The target is a DUF2059 domain-containing protein from the PVC group.

Target sequence: MKKLIALLALTTCITNGFADAESHKAAAEELISMVAPKEMFMESFNSVFAAQVDQFRQMGLDQEKIDKIIVASKEFGSAVANDPELTARMITIYQGAFSETELKELIAFYKTPIGKKTLEELPRLMQEGAMVGQQVAMKHQAVFQAKIQAIMTEGMTTP

Starting minibinder: SDDDKKSAKILVKALKARLPAEFIIEGTPDIVVSTIYSFIDLMLNGSNDEEEIEEIVEEVVSNRKKQYEAMTKVLDALEKALD

Predicted complex (target, then binder):
Amino acid sequence: MKKLIALLALTTCITNGFADAESHKAAAEELISMVAPKEMFMESFNSVFAAQVDQFRQMGLDQEKIDKIIVASKEFGSAVANDPELTARMITIYQGAFSETELKELIAFYKTPIGKKTLEELPRLMQEGAMVGQQVAMKHQAVFQAKIQAIMTEGMTTP
Amino acid sequence: SDDDKKSAKILVKALKARLPAEFIIEGTPDIVVSTIYSFIDLMLNGSNDEEEIEEIVEEVVSNRKKQYEAMTKVLDALEKALD
């Protein structure tokens, strides 16, 4: 009796383990499609790269070479975005970080109006905040450099 | 309140879930730009050193990985503090 009950319990655990693994992976795939859609990757990649194009000309590249670099860079971005290894490793990262229940909670949250706004706004606001912090820090850089220079020369004597 | 803590936990988890995508998306153009600047510098100086270019790309990738790991640790600590 006890051995039969233990065998049934073990079989149930193994079956639930397979179902849990597939549903865990499916939840990770769904969340990844919401937070890292390939279309958003390509839009962001092209936008950041386009901001650098004028600087390439200032470094001495003619327009023909710049145009070829633009094409190659877009091909690079597409190759990265579509590489099956990227997708597989992202799934592994999300499955390692979150249980299936947590993934489903995040998916449900991101489907709400505030969740969609969070996807759109918080990363940009963090980036803008970092830029503001850097700009403000530059106003204090001269005082900081002077203090560091004084510290680095402490105990040094001029003969 | 308990409700404020639950809301904060959801937001921390949502940021952690977004973080890997942000570093991949934000870091990939930086790698391209750094590689292209290295090629421009080598062409202007009359050298195309593939090994040097690979070292620059590896440095950029390593710095992004370190930044991602540091932010993940901060968010883990915040999540534990909200427990």

All structures and shifts in binding described here are computed, and none has been checked by experiment.

What happens when the binder receives K16M, A21V and V32H? K16 grazes target F98, A21 touches target V35 and A36, and V32 sits among target F45, F49 and F76.

Prediction: The variant comes out far behind, with no reliable bound structure. A larger, polar histidine may suit those phenylalanines poorly, though its effect is not isolated. The starting design remains the template, the best design so far.

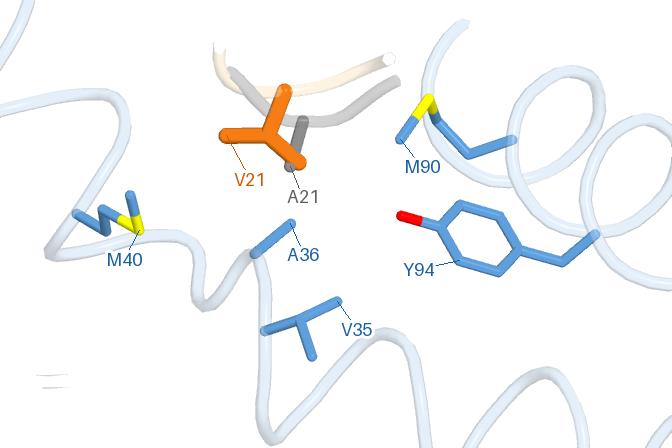
A21V near target V35, A36 and M90, with the old side chain gray, the new one orange and target residues blue. Only one of the repeated predictions is pictured each time, with dashes for its possible hydrogen bonds; the text follows the consensus of the predictions, so the two can differ.

What about A17W, I25V and Y37L? A17 meets target Y94 and F98, I25 touches target F41, and Y37 hydrogen-bonds to target Q52 and Q55 while resting against F56 and M59.

Prediction: Expected affinity falls sharply, and no convincing complex emerges. Crowding by tryptophan or loss of tyrosine's hydrogen bonds could be responsible.

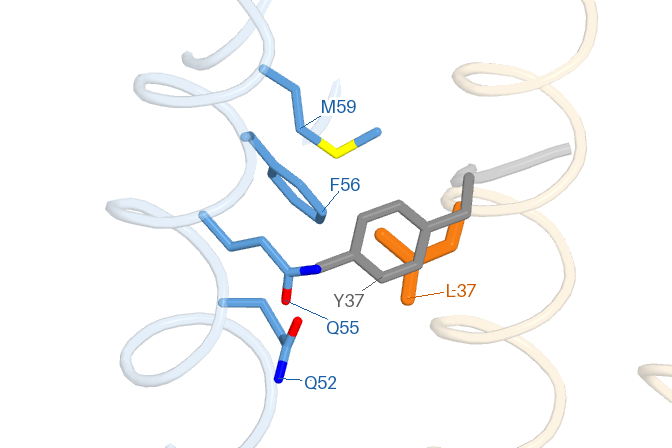
Y37L with target Q52, Q55, F56 and M59.

How does T28Y fare, where threonine lies against target F41, F45 and F76?

Prediction: Modelled binding is much weaker, and the binder's placement is uncertain. This aromatic patch probably lacks room for another ring.

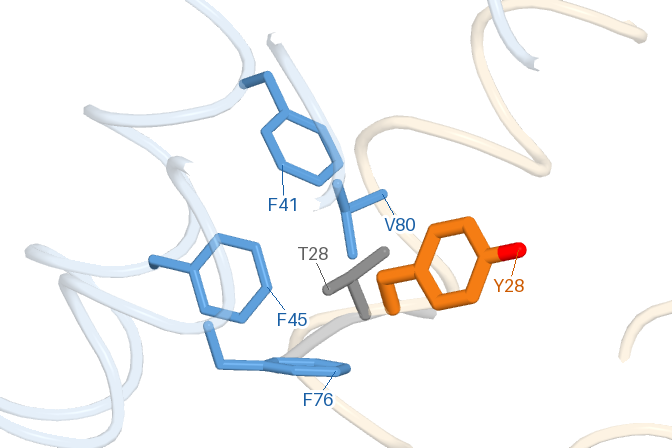
T28Y with target F41, F45, F76 and V80.

What does Y68H do on the binder's second helix, where tyrosine brushes target I93?

Prediction: It is expected to destabilize the complex greatly, leaving no dependable pose. So faint a contact does not explain this; tyrosine may support the binder's own fold.

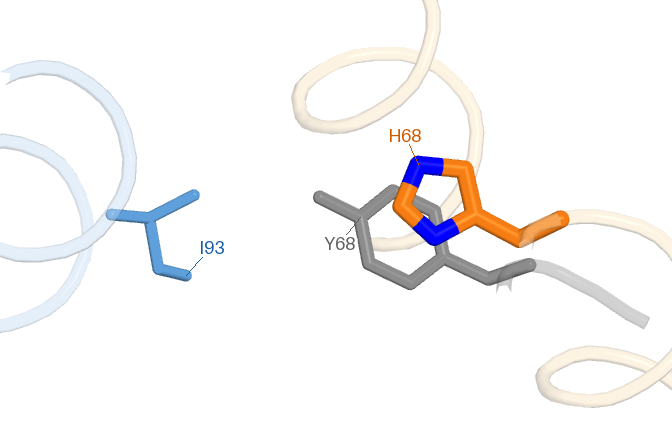
Y68H beside target I93.

What follows from E22M, which replaces a glutamate resting on target P123?

Prediction: It is expected to enhance affinity and joins the template. M22 just reaches target M126, while binder I31 gains target F76 and binder T28 loses target F45. Shedding a charge beside a nonpolar surface may be what helps.

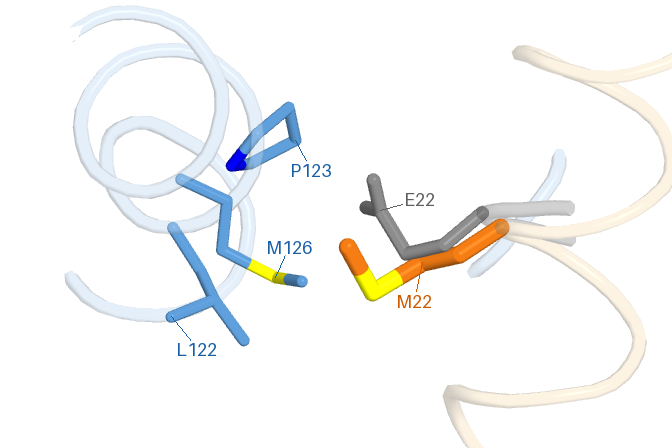
E22M with target L122, P123 and M126.

What does Y37H change? In the template, tyrosine hydrogen-bonds to target Q52 and leans on Q55, F56 and M59.

Prediction: Computed binding is weaker, so Y37 stays. Histidine keeps the same partners and hydrogen bond, but its smaller, more polar ring may cover target F56 and M59 less well.

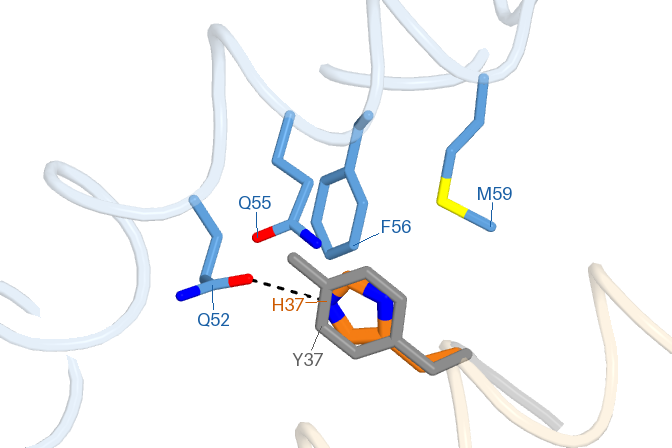
Y37H with target Q52, Q55, F56 and M59.

How do L11V, A17P and V32A work together? L11 has no lasting target contact, A17 touches target F98 and hydrogen-bonds through its backbone to Y94, and V32 meets target F45, F49 and F76.

Prediction: This is expected to be a far weaker binder, with no trustworthy pose. Proline may distort the helix at position 17, although the replacements are not separated here.

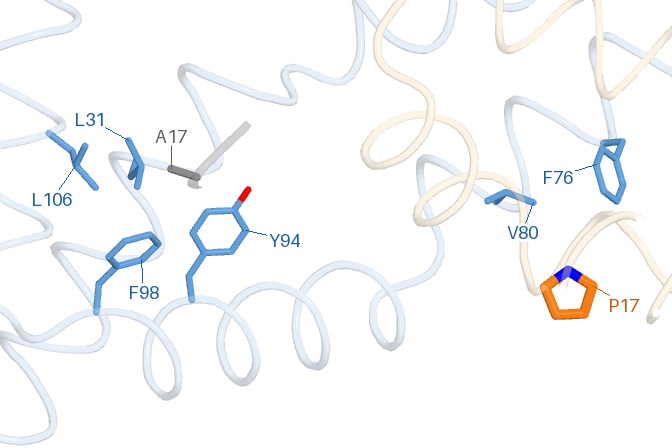
A17P overlaid on the template's pose, near target L31, Y94, F98 and L106.

And V32A alone, shortening the side chain that faces target F45, F49 and F76?

Prediction: Expected affinity is about the same, and the template is retained. Alanine still reaches target F49 and F76, and binder T28 picks up target F45, perhaps compensating. This points to A17P or L11V in the previous step.

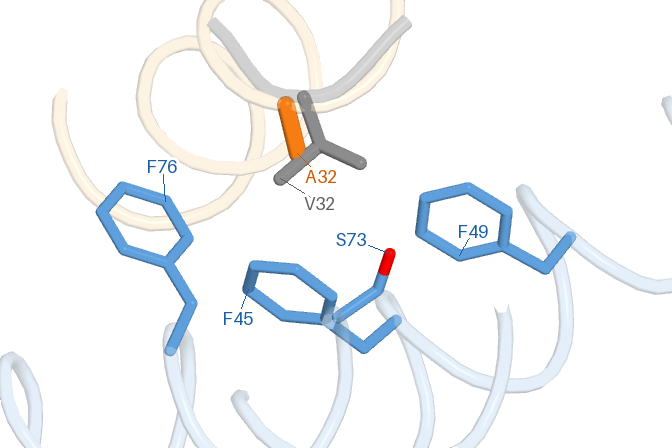
V32A with target F45, F49, S73 and F76.

What comes of P29Q, at a proline touching target F45 and V48?

Prediction: The replacement is predicted to stabilize the complex and is carried forward. Glutamine keeps target V48 and hydrogen-bonds to the side chain and backbone of target S44. These bonds, or a more regular helix without proline, could explain the gain.

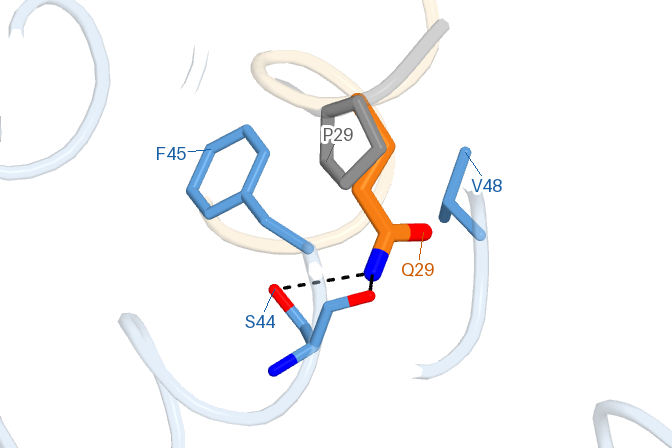
P29Q with target S44, F45 and V48.

What if R18Q, P20L and V32G are combined? R18 contacts target V35, Y110, L119, L122 and the T118 backbone; P20 touches target I93 and Y94; V32 still faces the target's phenylalanines.

Prediction: The variant comes out behind and is dropped. Q18 hydrogen-bonds to the target backbone at T118 and L119 but loses V35 and Y110. L20 keeps proline's partners, and G32 only skims target F49 and F76. Looser packing may contribute, but no single cause is established.

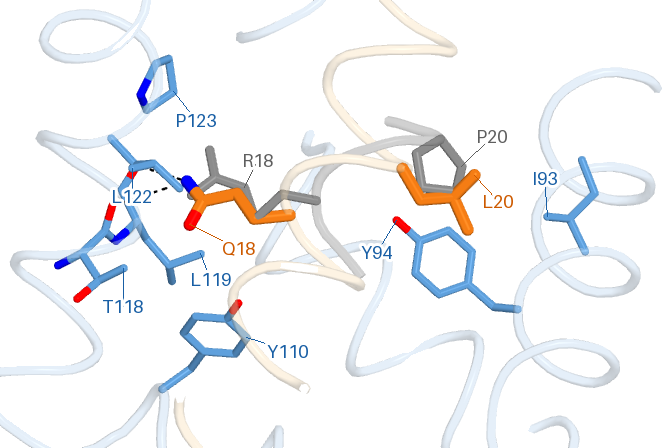
R18Q and P20L with target I93, Y94, T118, L119 and L122.

How about K13L, I25L and V32G? K13 touches target F98 and forms a salt bridge with E102, I25 meets target F41, and V32 contacts target F45, F49 and F76.

Prediction: Modelled binding is stronger, and all three enter the template. L13 gives up the salt bridge but adds target L106, and L25 extends to target S44 and F45. G32 makes little contact, and binder Q29 loses its bond to the target S44 side chain. The leucines' wider nonpolar contact plausibly outweighs these losses.

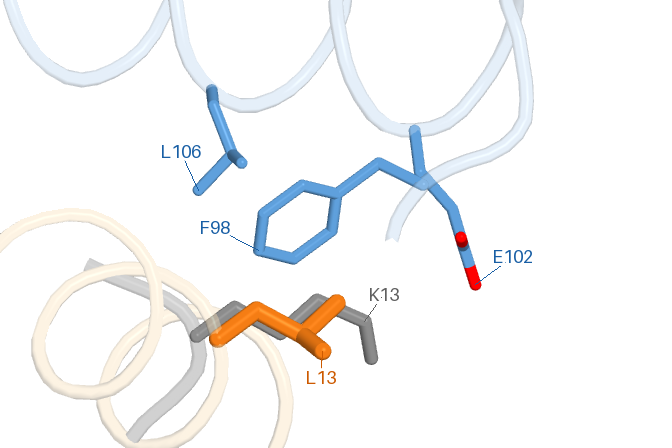
K13L with target F98, E102 and L106.

What do L11F, L13M and A14F bring? L11 touches target F109, L13 meets target F98, E102 and L106, and A14 sits against target F109 and Y110.

Prediction: Together they are expected to reduce affinity, so the template stands. F11 loses its contact, M13 keeps leucine's partners, and F14 adds target T118 and L122. The lost contact or an awkward fit of the rings may be the cost.

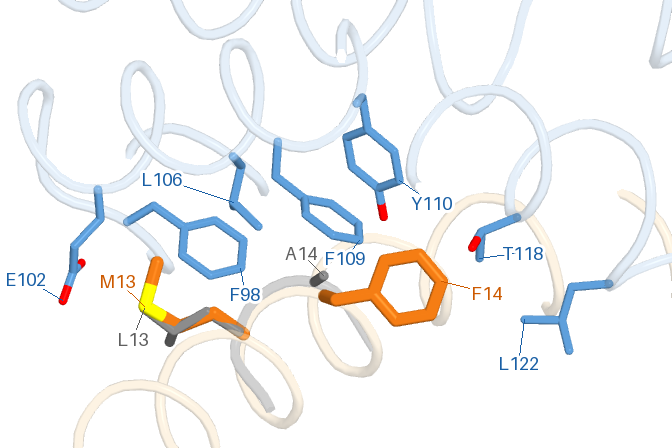
A14F and L13M with target F98, L106, F109, Y110 and L122.

Where do A17F, I24F and V33M lead? A17 lies by target Y94 and F98, I24 by target L86 and M90, and V33 by target F49.

Prediction: Computed binding is far weaker. Yet each new side chain reaches further: F17 adds target L31, I32, V35 and L106, F24 trades target M90 for F41 and V80, and M33 adds target V48 and Q52. Binder P20 and A21 lose contacts, suggesting that the bulk pries the helix away.

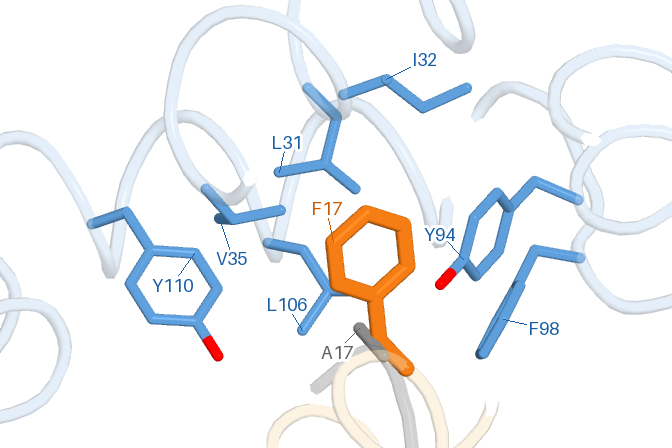
A17F with target L31, I32, V35, Y94, F98 and L106.

What is the effect of A21P, V33L and M43E? A21 touches target A36, V33 touches target F49, and M43 has no persistent target partner.

Prediction: This is expected to be a stronger binder and becomes the template. P21 adds target V35 and M90, L33 adds target Q52, and E43 stays off the interface. Fuller packing is a likely reason, though the credit cannot be divided.

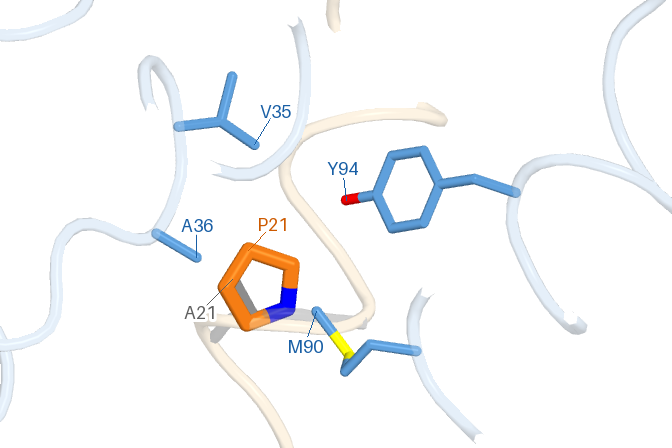
A21P with target V35, A36, M90 and Y94.

What does R18Q do alone? Arginine lies along target V35, L119 and L122 and hydrogen-bonds to the T118 backbone.

Prediction: Expected binding is essentially unchanged, and R18 stays. Glutamine keeps the nonpolar contacts and hydrogen-bonds to target Y110 instead, apparently an even trade. With V32G also tolerated, suspicion for the earlier three-replacement setback at positions 18, 20 and 32 falls on P20L.

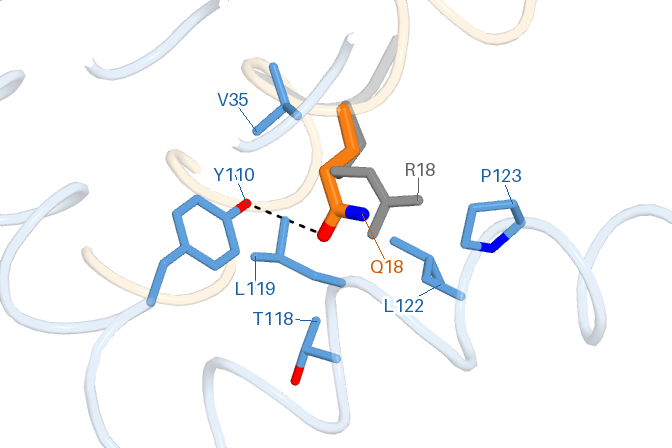
R18Q with target V35, Y110, T118, L119 and L122.

The best design carries K13L, A21P, E22M, I25L, P29Q, V32G, V33L and M43E, and comes out far ahead of the start in the prediction.

Final sequence: SDDDKKSAKILVLALKARLPPMFILEGTQDIGLSTIYSFIDLELNGSNDEEEIEEIVEEVVSNRKKQYEAMTKVLDALEKALD

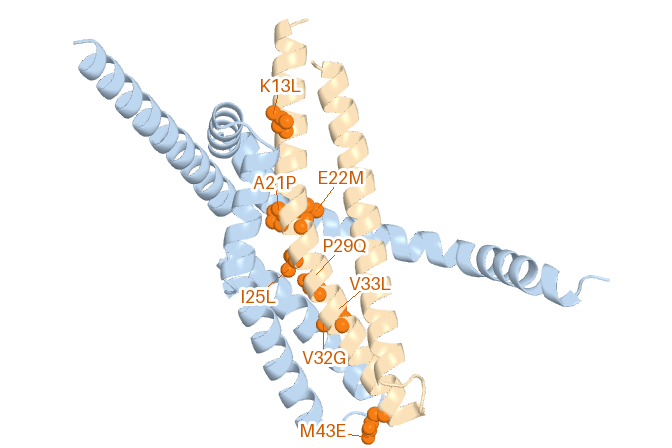
The final complex, with the target pale blue, the binder pale orange and side chains that differ from the start as orange spheres.

What does this target want from a binder?

The predictions favor a long, mostly nonpolar face on the first helix. At one end, binder I10, L11, L13 and A14 cover target F98, L106, F109 and Y110, with arginine or glutamine at 18 adding a hydrogen bond. In the middle, binder P20, P21, I24, L25 and T28 meet target V35, M90, Y94, F41 and F45, flanked by methionine at 22 and glutamine at 29, each favored on its own. At the other end, binder L33, I36, Y37 and I40 cover target F49, F56 and M59, with tyrosine preferred to histidine at 37.

The predictions also favor keeping binder position 28 small and retaining Y68, while position 32 can shrink. Less certainly, since the evidence comes from combined replacements, they argue against large rings at 14, 17 and 24, proline at 17, leucine at 20 and histidine at 32.